The target is Cx9C motif-containing protein 4, mitochondrial, from Helotiales, and the binder is a nanobody; residues are numbered sequentially along each chain shown.

Target sequence: MLKRQRIQACLGKNSYQESKCQAQIDALYECCNSFYARNGDEAKSVCCPQASLLRLKMKQRAEESSKR

Starting nanobody sequence: QVQLVESGGGSVQAGGSLRLSCAASGYTIEEHTMAWFRQAPGKGDERVAVIITDILITNYADSVKGRFTISQDNAKNTVYLQMNSLKPEDTALYYCASRLSSLYNDEYDNWGQGTQVTVSS

Folding the sequences together gives this model.
Amino acid sequence: MLKRQRIQACLGKNSYQESKCQAQIDALYECCNSFYARNGDEAKSVCCPQASLLRLKMKQRAEESSKR
Amino acid sequence: QVQLVESGGGSVQAGGSLRLSCAASGYTIEEHTMAWFRQAPGKGDERVAVIITDILITNYADSVKGRFTISQDNAKNTVYLQMNSLKPEDTALYYCASRLSSLYNDEYDNWGQGTQVTVSS
């Protein structure tokens, strides 16, 4: 919940430019990753993507960062 | 080939409602940010609604807040724009756009052809 509010606030402040809010988005993804590590991939959270999508997004972001 | 196809436009009296659909093919919308834009005659493009599809975070232009709602149906790979309390000022070509999530680039890379919405007094 709180992580989503921080993303929303950042996007609102930055004319909805996601590139300026990547730290807030990463914080949500790390929180969700920890949630699945503790509870298993079949656990449910309204604040998180499904585990497989989360891992795909985190992998893609790591690859994009390393190619830069 | 990636395609975005809009539907649901038409003519309606002021105060009415319309629901637009944007069906995506060639990719899954869950990996993208999706948006609705509109272009009225003699005006530039306006981004009216945005959704970050995996975390379900939405934003709206001030001109449509409280009246328009963006949503998605992942099973149908489709994004919707529910438009309520329509005003003549909402008359425009409405089109959807997408961009792949990126750390560095906020530019939309796929665009639909658009669907016309006409609101009469």

Every structure and every change in binding described here comes from a computational model scoring predicted interfaces, not from a measurement.

The first candidate carries H32Y, a mutation in the binder's CDR1. Bearing the H32Y substitution, the binder is predicted to bind the target with about unchanged strength. In the starting design, His32 sits at the edge of the interface, only just within reach of the target's Lys57, and Tyr32 is placed no closer. Elsewhere, the binder's Ser101 loses its hydrogen bond to Lys57. A side chain with so little contact probably has little influence, whichever ring it carries. The starting design remains the current lead.

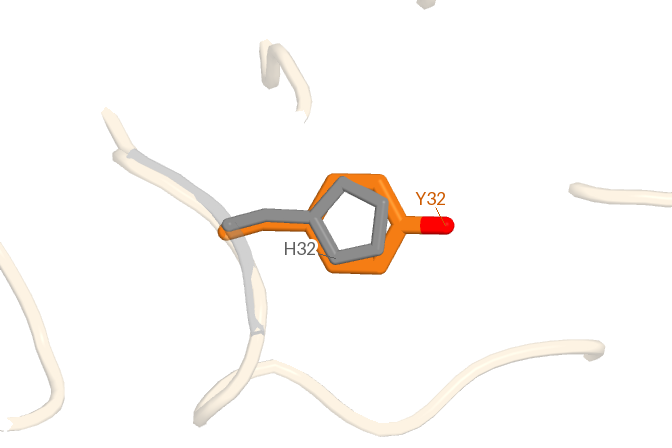
H32Y in close-up, with the old side chain gray and the new one orange; the target's residues are blue in these views, but none lies close enough to be drawn here. The close-ups each come from a single predicted structure, whose polar contacts are dashed; some don't hold up in repeat predictions, and the text doesn't count them.

The next candidate carries D106H, in CDR3. Should D106H be made, recognition of the target is predicted to deteriorate. In the lead, the side chain of Asp106 lies against the target's Gln17 and Ser19, and hydrogen-bonds to the backbone of Glu18 and Ser19 and to Ser19 itself. His106 keeps the bonds to Ser19 but loses the one to the Glu18 backbone and the contact with Gln17, resting against Glu18 instead. The likely reason is that histidine is bulkier than aspartate and lacks its full negative charge. The lead is unchanged.

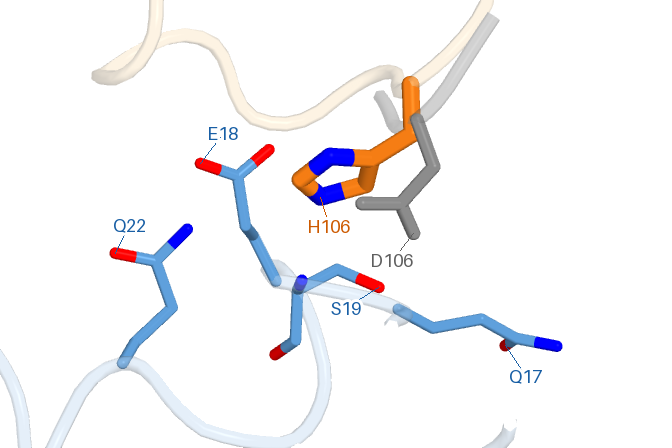
D106H in close-up, with the target's Gln17, Glu18, Ser19 and Gln22.

Two mutations come together in the next candidate: T33R in CDR1 and L103F in CDR3. Relative to the current lead, T33R with L103F is predicted to weaken the association with the target. Thr33 hydrogen-bonds to the target's Glu18; Arg33 forms a salt bridge with it, but also brings a positive charge close to Lys57. Phe103 keeps all of Leu103's contacts, with Gln22, Arg61, Glu64 and Ser65. Repulsion between Arg33 and Lys57 may contribute, though the pair cannot be separated. Neither mutation is carried forward.

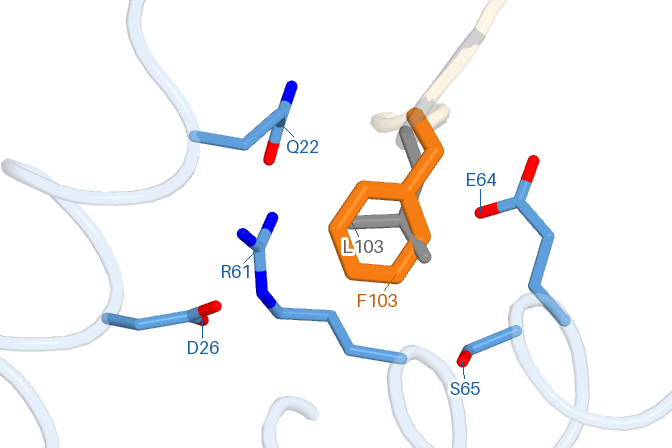
L103F, one of the two mutations, in close-up with the target's Gln22, Asp26, Arg61, Glu64 and Ser65.

The next candidate carries T58S, in CDR2. Annotation for T58S: predicted to be roughly affinity-neutral. The backbone of Thr58 hydrogen-bonds to the target's Gln8 and Tyr16. With Ser58 both bonds disappear from the model, leaving only marginal proximity to those residues, and Ser101 again loses its bond to Lys57. The contacts do not explain why these losses appear to cost so little. The lead stays as it was.

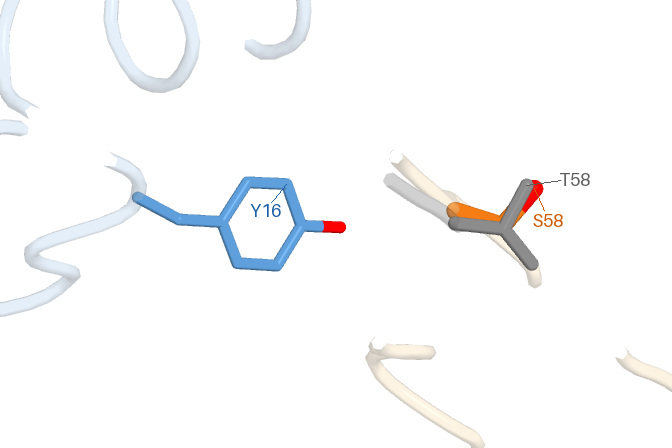
T58S in close-up, with the target's Tyr16.

The next candidate combines V50I and D54R, both in CDR2. Bearing the V50I and D54R substitutions, the binder is predicted to bind the target far less strongly. In the lead, Val50 rests against the target's Tyr16, while Asp54 hydrogen-bonds to Tyr29, forms a salt bridge with Lys57, and touches Pro49 and Leu53. The model cannot place the altered binder reliably, so its new contacts cannot be read. Swapping a negative charge for a positive one beside Lys57 is a plausible cause, but V50I is not tested apart from it. Both are set aside.

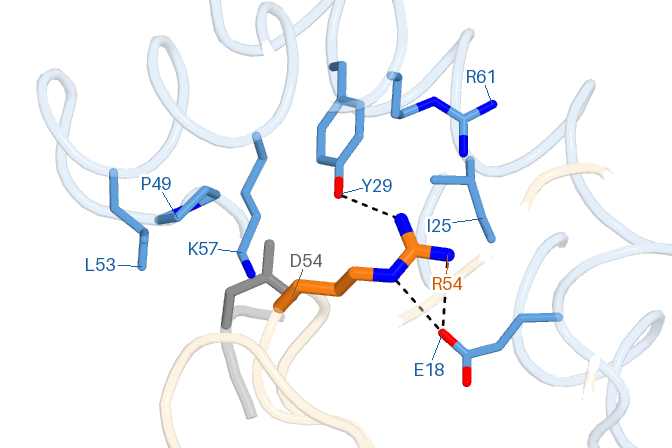
D54R, one of the two mutations, in close-up with the target's Glu18, Ile25, Tyr29, Pro49, Leu53, Lys57 and Arg61.

The next candidate carries N59Q, at the end of CDR2. Should N59Q be made, recognition of the target is predicted to continue essentially unaltered. Asn59 lies against the target's Tyr16 and its backbone hydrogen-bonds to the same residue. Gln59 keeps the side-chain contact but loses the backbone bond. Glutamine has the same amide group on a slightly longer chain, which may be why the exchange is tolerated. The lead does not change.

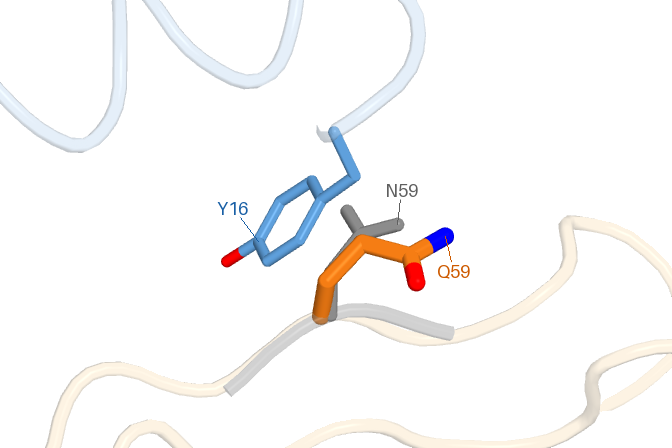
N59Q in close-up, with the target's Tyr16.

The next candidate carries L56Y, also in CDR2. Relative to the current lead, L56Y is predicted to leave the association with the target about the same. The only contact listed for Leu56 itself is a backbone hydrogen bond to the target's Arg4, and Tyr56 retains it. Since a backbone bond does not rely on the side chain's chemistry, a neutral result is reasonable. The lead keeps Leu56.

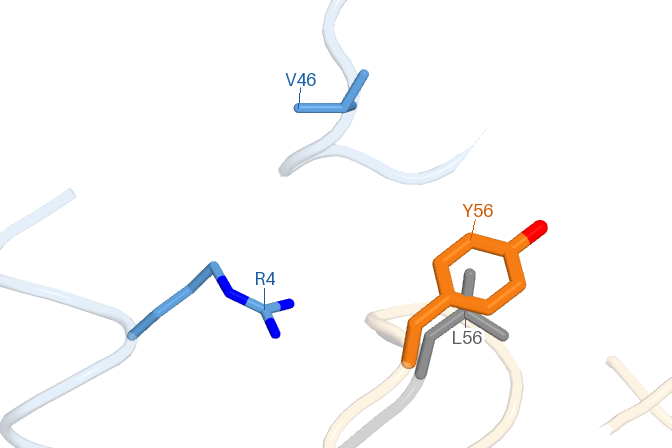
L56Y in close-up, with the target's Arg4 and Val46.

The next candidate pairs D54N in CDR2 with D106E in CDR3. Annotation for D54N with D106E: predicted to be strongly affinity-reducing. Asp54 contributes the salt bridge to the target's Lys57, and Asp106 the hydrogen bonds around Glu18 and Ser19. Again the model gives no dependable placement, so the replacement contacts are unknown. Asn54 removes a charge, and Glu106 keeps one on a longer side chain; either change could matter, and the pair does not show which. The lead retains both aspartates.

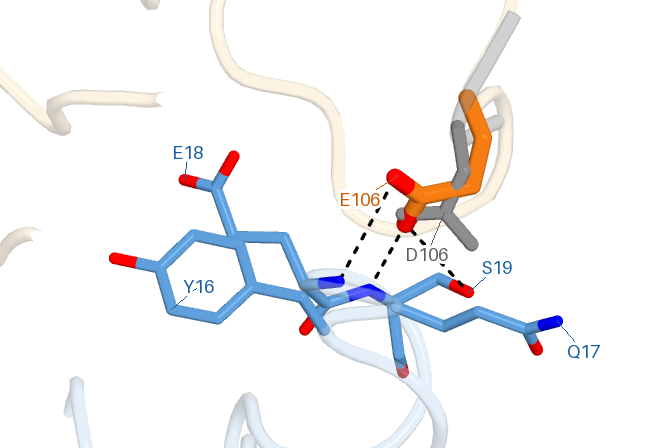
D106E, one of the two mutations, in close-up with the target's Tyr16, Gln17, Glu18 and Ser19.

The next candidate carries I57Y, in CDR2. Bearing the I57Y substitution, the binder is predicted to bind the target much less strongly. Ile57 rests against the target's Arg4 and Ile7. With Tyr57 the model finds no trustworthy binding arrangement, so there are no new contacts to compare. Tyrosine is larger and more polar than isoleucine, and this spot beside Ile7 may not accommodate it. Ile57 stays in the lead.

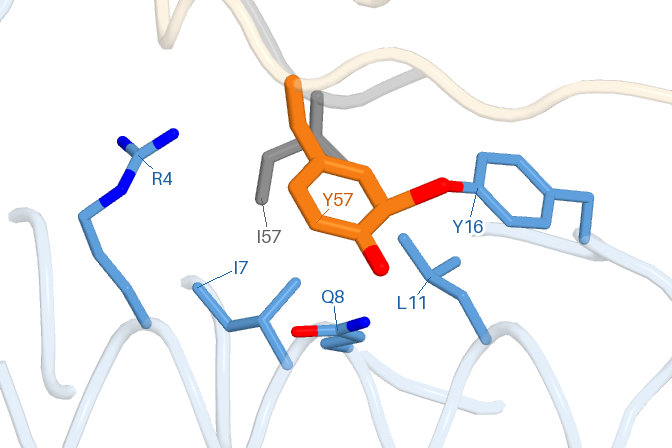
I57Y in close-up, with the target's Arg4, Ile7, Gln8, Leu11 and Tyr16.

The next candidate combines D54W in CDR2 with S101E in CDR3. Should D54W and S101E be made together, recognition of the target is predicted to improve. Trp54 keeps the hydrogen bond to the target's Tyr29 and lies against Tyr29, Pro49 and Lys57, giving up Asp54's salt bridge and its contact with Leu53. Glu101 replaces Ser101's single bond to Lys57 with salt bridges to Lys57 and Arg61, plus a hydrogen bond to Tyr29. Glu30 loses its contacts with Leu53 and Lys57. The gain may reflect added aromatic surface together with a negative charge facing two positive ones, but the pair does not divide the credit. Both mutations are carried forward in a new current lead.

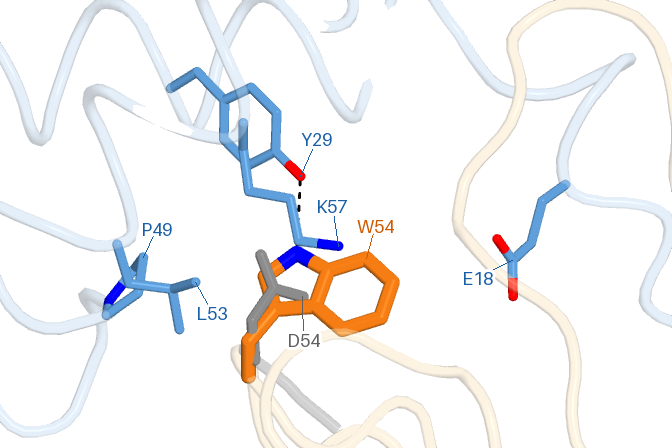
D54W, one of the two mutations, in close-up with the target's Glu18, Tyr29, Pro49, Leu53 and Lys57.

The next candidate carries W54Y, made on this new lead. Relative to the current lead, W54Y is predicted to weaken the association with the target. Tyr54 still touches Lys57, but loses the hydrogen bond to Tyr29 and the contacts with Tyr29 and Pro49, gaining a hydrogen bond to Glu18. Tyrosine is aromatic too, but its smaller ring system probably covers less of this surface. Trp54 remains.

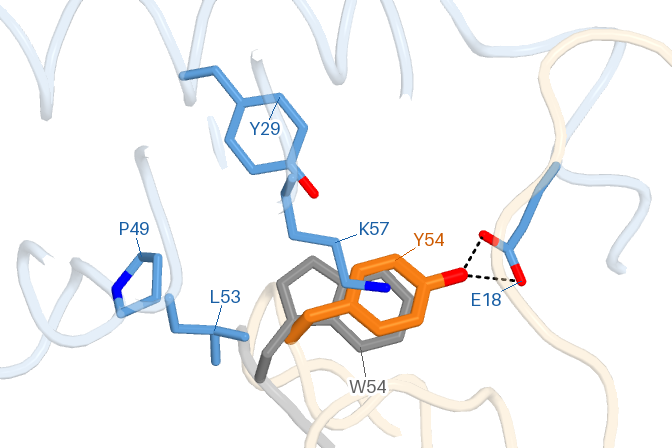
W54Y in close-up, with the target's Glu18, Tyr29, Pro49, Leu53 and Lys57.

The next candidate carries D106Q, in CDR3. Annotation for D106Q: predicted to be strongly affinity-reducing. Gln106 still lies against the target's Gln17 and Ser19, adds Glu18, and keeps a hydrogen bond to the Glu18 backbone, but both bonds to Ser19 are gone. Glutamine is longer than aspartate and uncharged, so contact alone does not seem to replace a short acidic side chain. Asp106 stays.

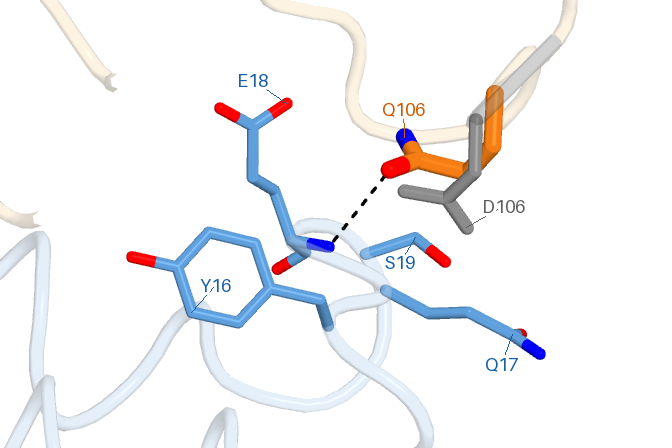
D106Q in close-up, with the target's Tyr16, Gln17, Glu18 and Ser19.

The next candidate pairs W54F in CDR2 with E101G in CDR3. Bearing the W54F and E101G substitutions, the binder is predicted to bind the target far less strongly. Phe54 touches Leu53 and Lys57 but loses Tyr29 and Pro49. Gly101 has no side chain to replace Glu101's salt bridges to Lys57 and Arg61 or its bond to Tyr29. The backbone bonds from Ile55 and Leu56 to Arg4 vanish as well. Losing the acid is a likely contributor, though its share cannot be isolated. The lead keeps Trp54 and Glu101.

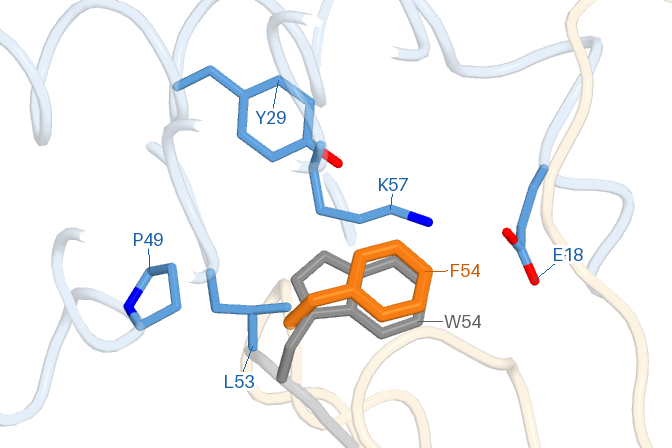
W54F, one of the two mutations, in close-up with the target's Glu18, Tyr29, Pro49, Leu53 and Lys57.

The next candidate combines W54S in CDR2 with R99W in CDR3. Should W54S and R99W be made together, recognition of the target is predicted to deteriorate severely. Trp54 supplies the aromatic contact with Tyr29 and Pro49, while Arg99 forms a salt bridge with the target's Glu18. The model offers no reliable pose for the altered pair. Serine is small and tryptophan uncharged, so both roles are probably lost, but their separate costs remain unknown. Neither is adopted.

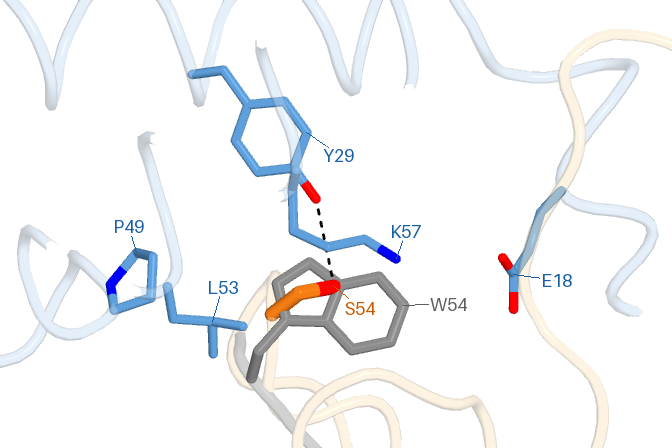
W54S, one of the two mutations, in close-up with the target's Glu18, Tyr29, Pro49, Leu53 and Lys57.

The next candidate carries I57L, in CDR2. Relative to the current lead, I57L is predicted to strengthen the association with the target. Leu57 keeps the contact with Ile7 and exchanges Arg4 for Gln8, while neighboring Ile55 now also reaches Ile7. Leucine is as greasy as isoleucine but branches differently, which may suit this spot better. I57L is carried forward, joining D54W and S101E in the current lead.

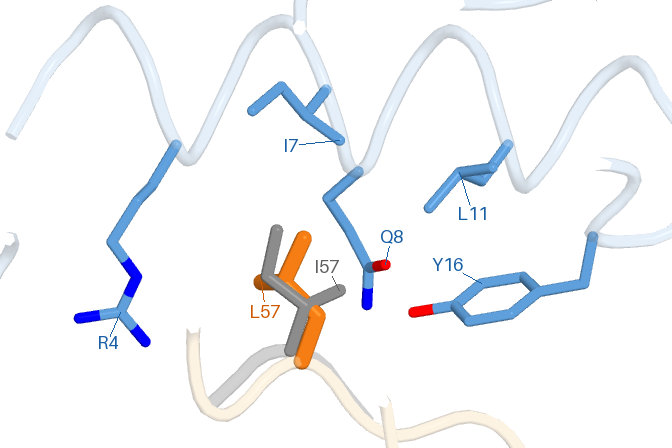
I57L in close-up, with the target's Arg4, Ile7, Gln8, Leu11 and Tyr16.

The next candidate pairs S102V with L103T, neighbors in CDR3. Annotation for S102V with L103T: predicted to be strongly affinity-reducing. Val102 lies against Gln60 and Glu64 but loses Ser102's hydrogen bond to Glu64. Thr103 gives up all of Leu103's contacts and comes only marginally near Ser19. Trp54 also loses its contacts with Tyr29 and Pro49. Threonine is smaller and more polar than leucine, a plausible part of the loss, but the two mutations are not separated. The lead is unchanged.

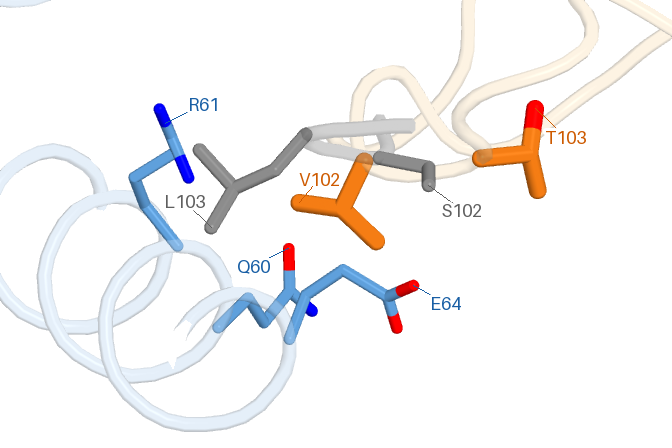
S102V and L103T in close-up, the old binder laid onto the new pose, with the target's Gln60, Arg61 and Glu64.

The next candidate carries L103Y alone. Bearing the L103Y substitution, the binder is predicted to bind the target less strongly. Tyr103 keeps the contacts with Gln22, Arg61 and Glu64 and the backbone bond to Glu64, and gains a hydrogen bond to Asp26, but loses Ser65. The new polar bond apparently does not repay the exchange of leucine for a larger, more polar side chain. Leu103 stays.

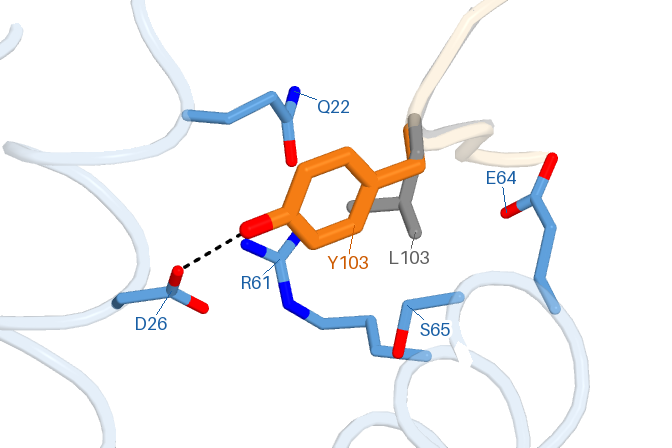
L103Y in close-up, with the target's Gln22, Asp26, Arg61, Glu64 and Ser65.

The next candidate carries L103R. Should L103R be made, recognition of the target is predicted to deteriorate. Arg103 gains a salt bridge with Asp26 and a hydrogen bond to Ser65, and keeps the backbone bond to Glu64, but its side chain no longer lies against Glu64. It also sits near the target's Arg61, where repulsion between like charges may offset the gains. The lead again keeps Leu103.

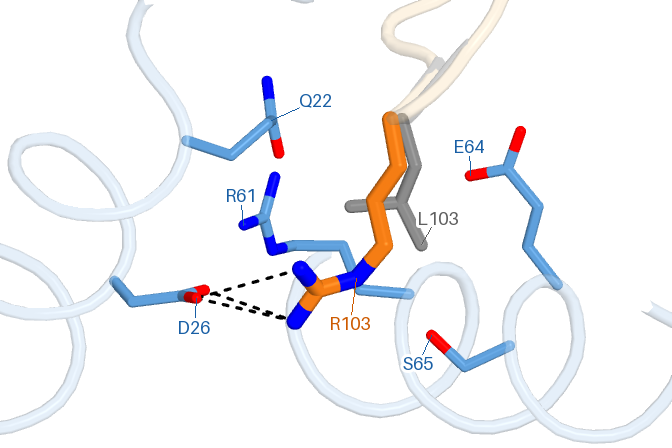
L103R in close-up, with the target's Gln22, Asp26, Arg61, Glu64 and Ser65.

The overall best is therefore the starting nanobody with D54W, I57L and S101E, predicted to bind far more strongly than the starting design.

Final nanobody sequence: QVQLVESGGGSVQAGGSLRLSCAASGYTIEEHTMAWFRQAPGKGDERVAVIITWILLTNYADSVKGRFTISQDNAKNTVYLQMNSLKPEDTALYYCASRLESLYNDEYDNWGQGTQVTVSS

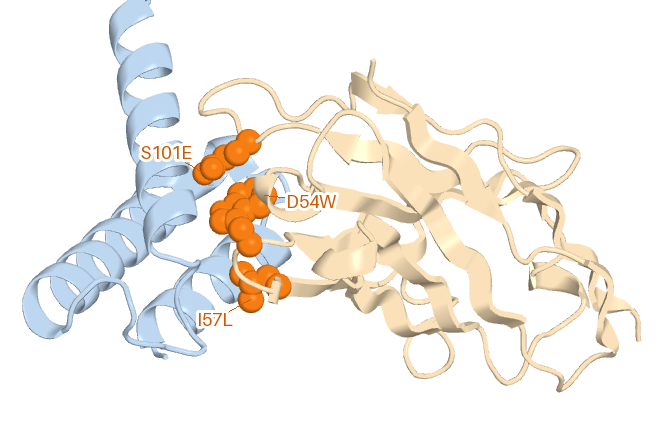
The whole final complex, target pale blue and binder pale orange, with the side chains that differ from the start, at D54W, I57L and S101E, as orange spheres.

For this target, the predictions favor a broad aromatic side chain at binder position 54, against Tyr29, Pro49 and Lys57. Tryptophan does better than tyrosine there; phenylalanine and serine fare badly, but only alongside other mutations. Position 101 appears to want an acid facing Lys57 and Arg61, though that evidence also comes only from pairs. Position 57 favors leucine over isoleucine beside Ile7, and tyrosine is best avoided. Position 103 favors leucine: tyrosine and arginine each lose ground despite gaining a polar contact with Asp26. Position 106 favors aspartate near Glu18 and Ser19, since histidine and glutamine both weaken the prediction. Arg99, opposite Glu18, looks worth keeping, but is tested only in a pair. Positions 32, 56, 58 and 59 tolerate the single changes tried on the starting design, so they offer room for variation more than obvious gains. The main things to avoid are extra positive charge near Lys57 or Arg61, and giving up a well-fitted side chain for one new polar bond.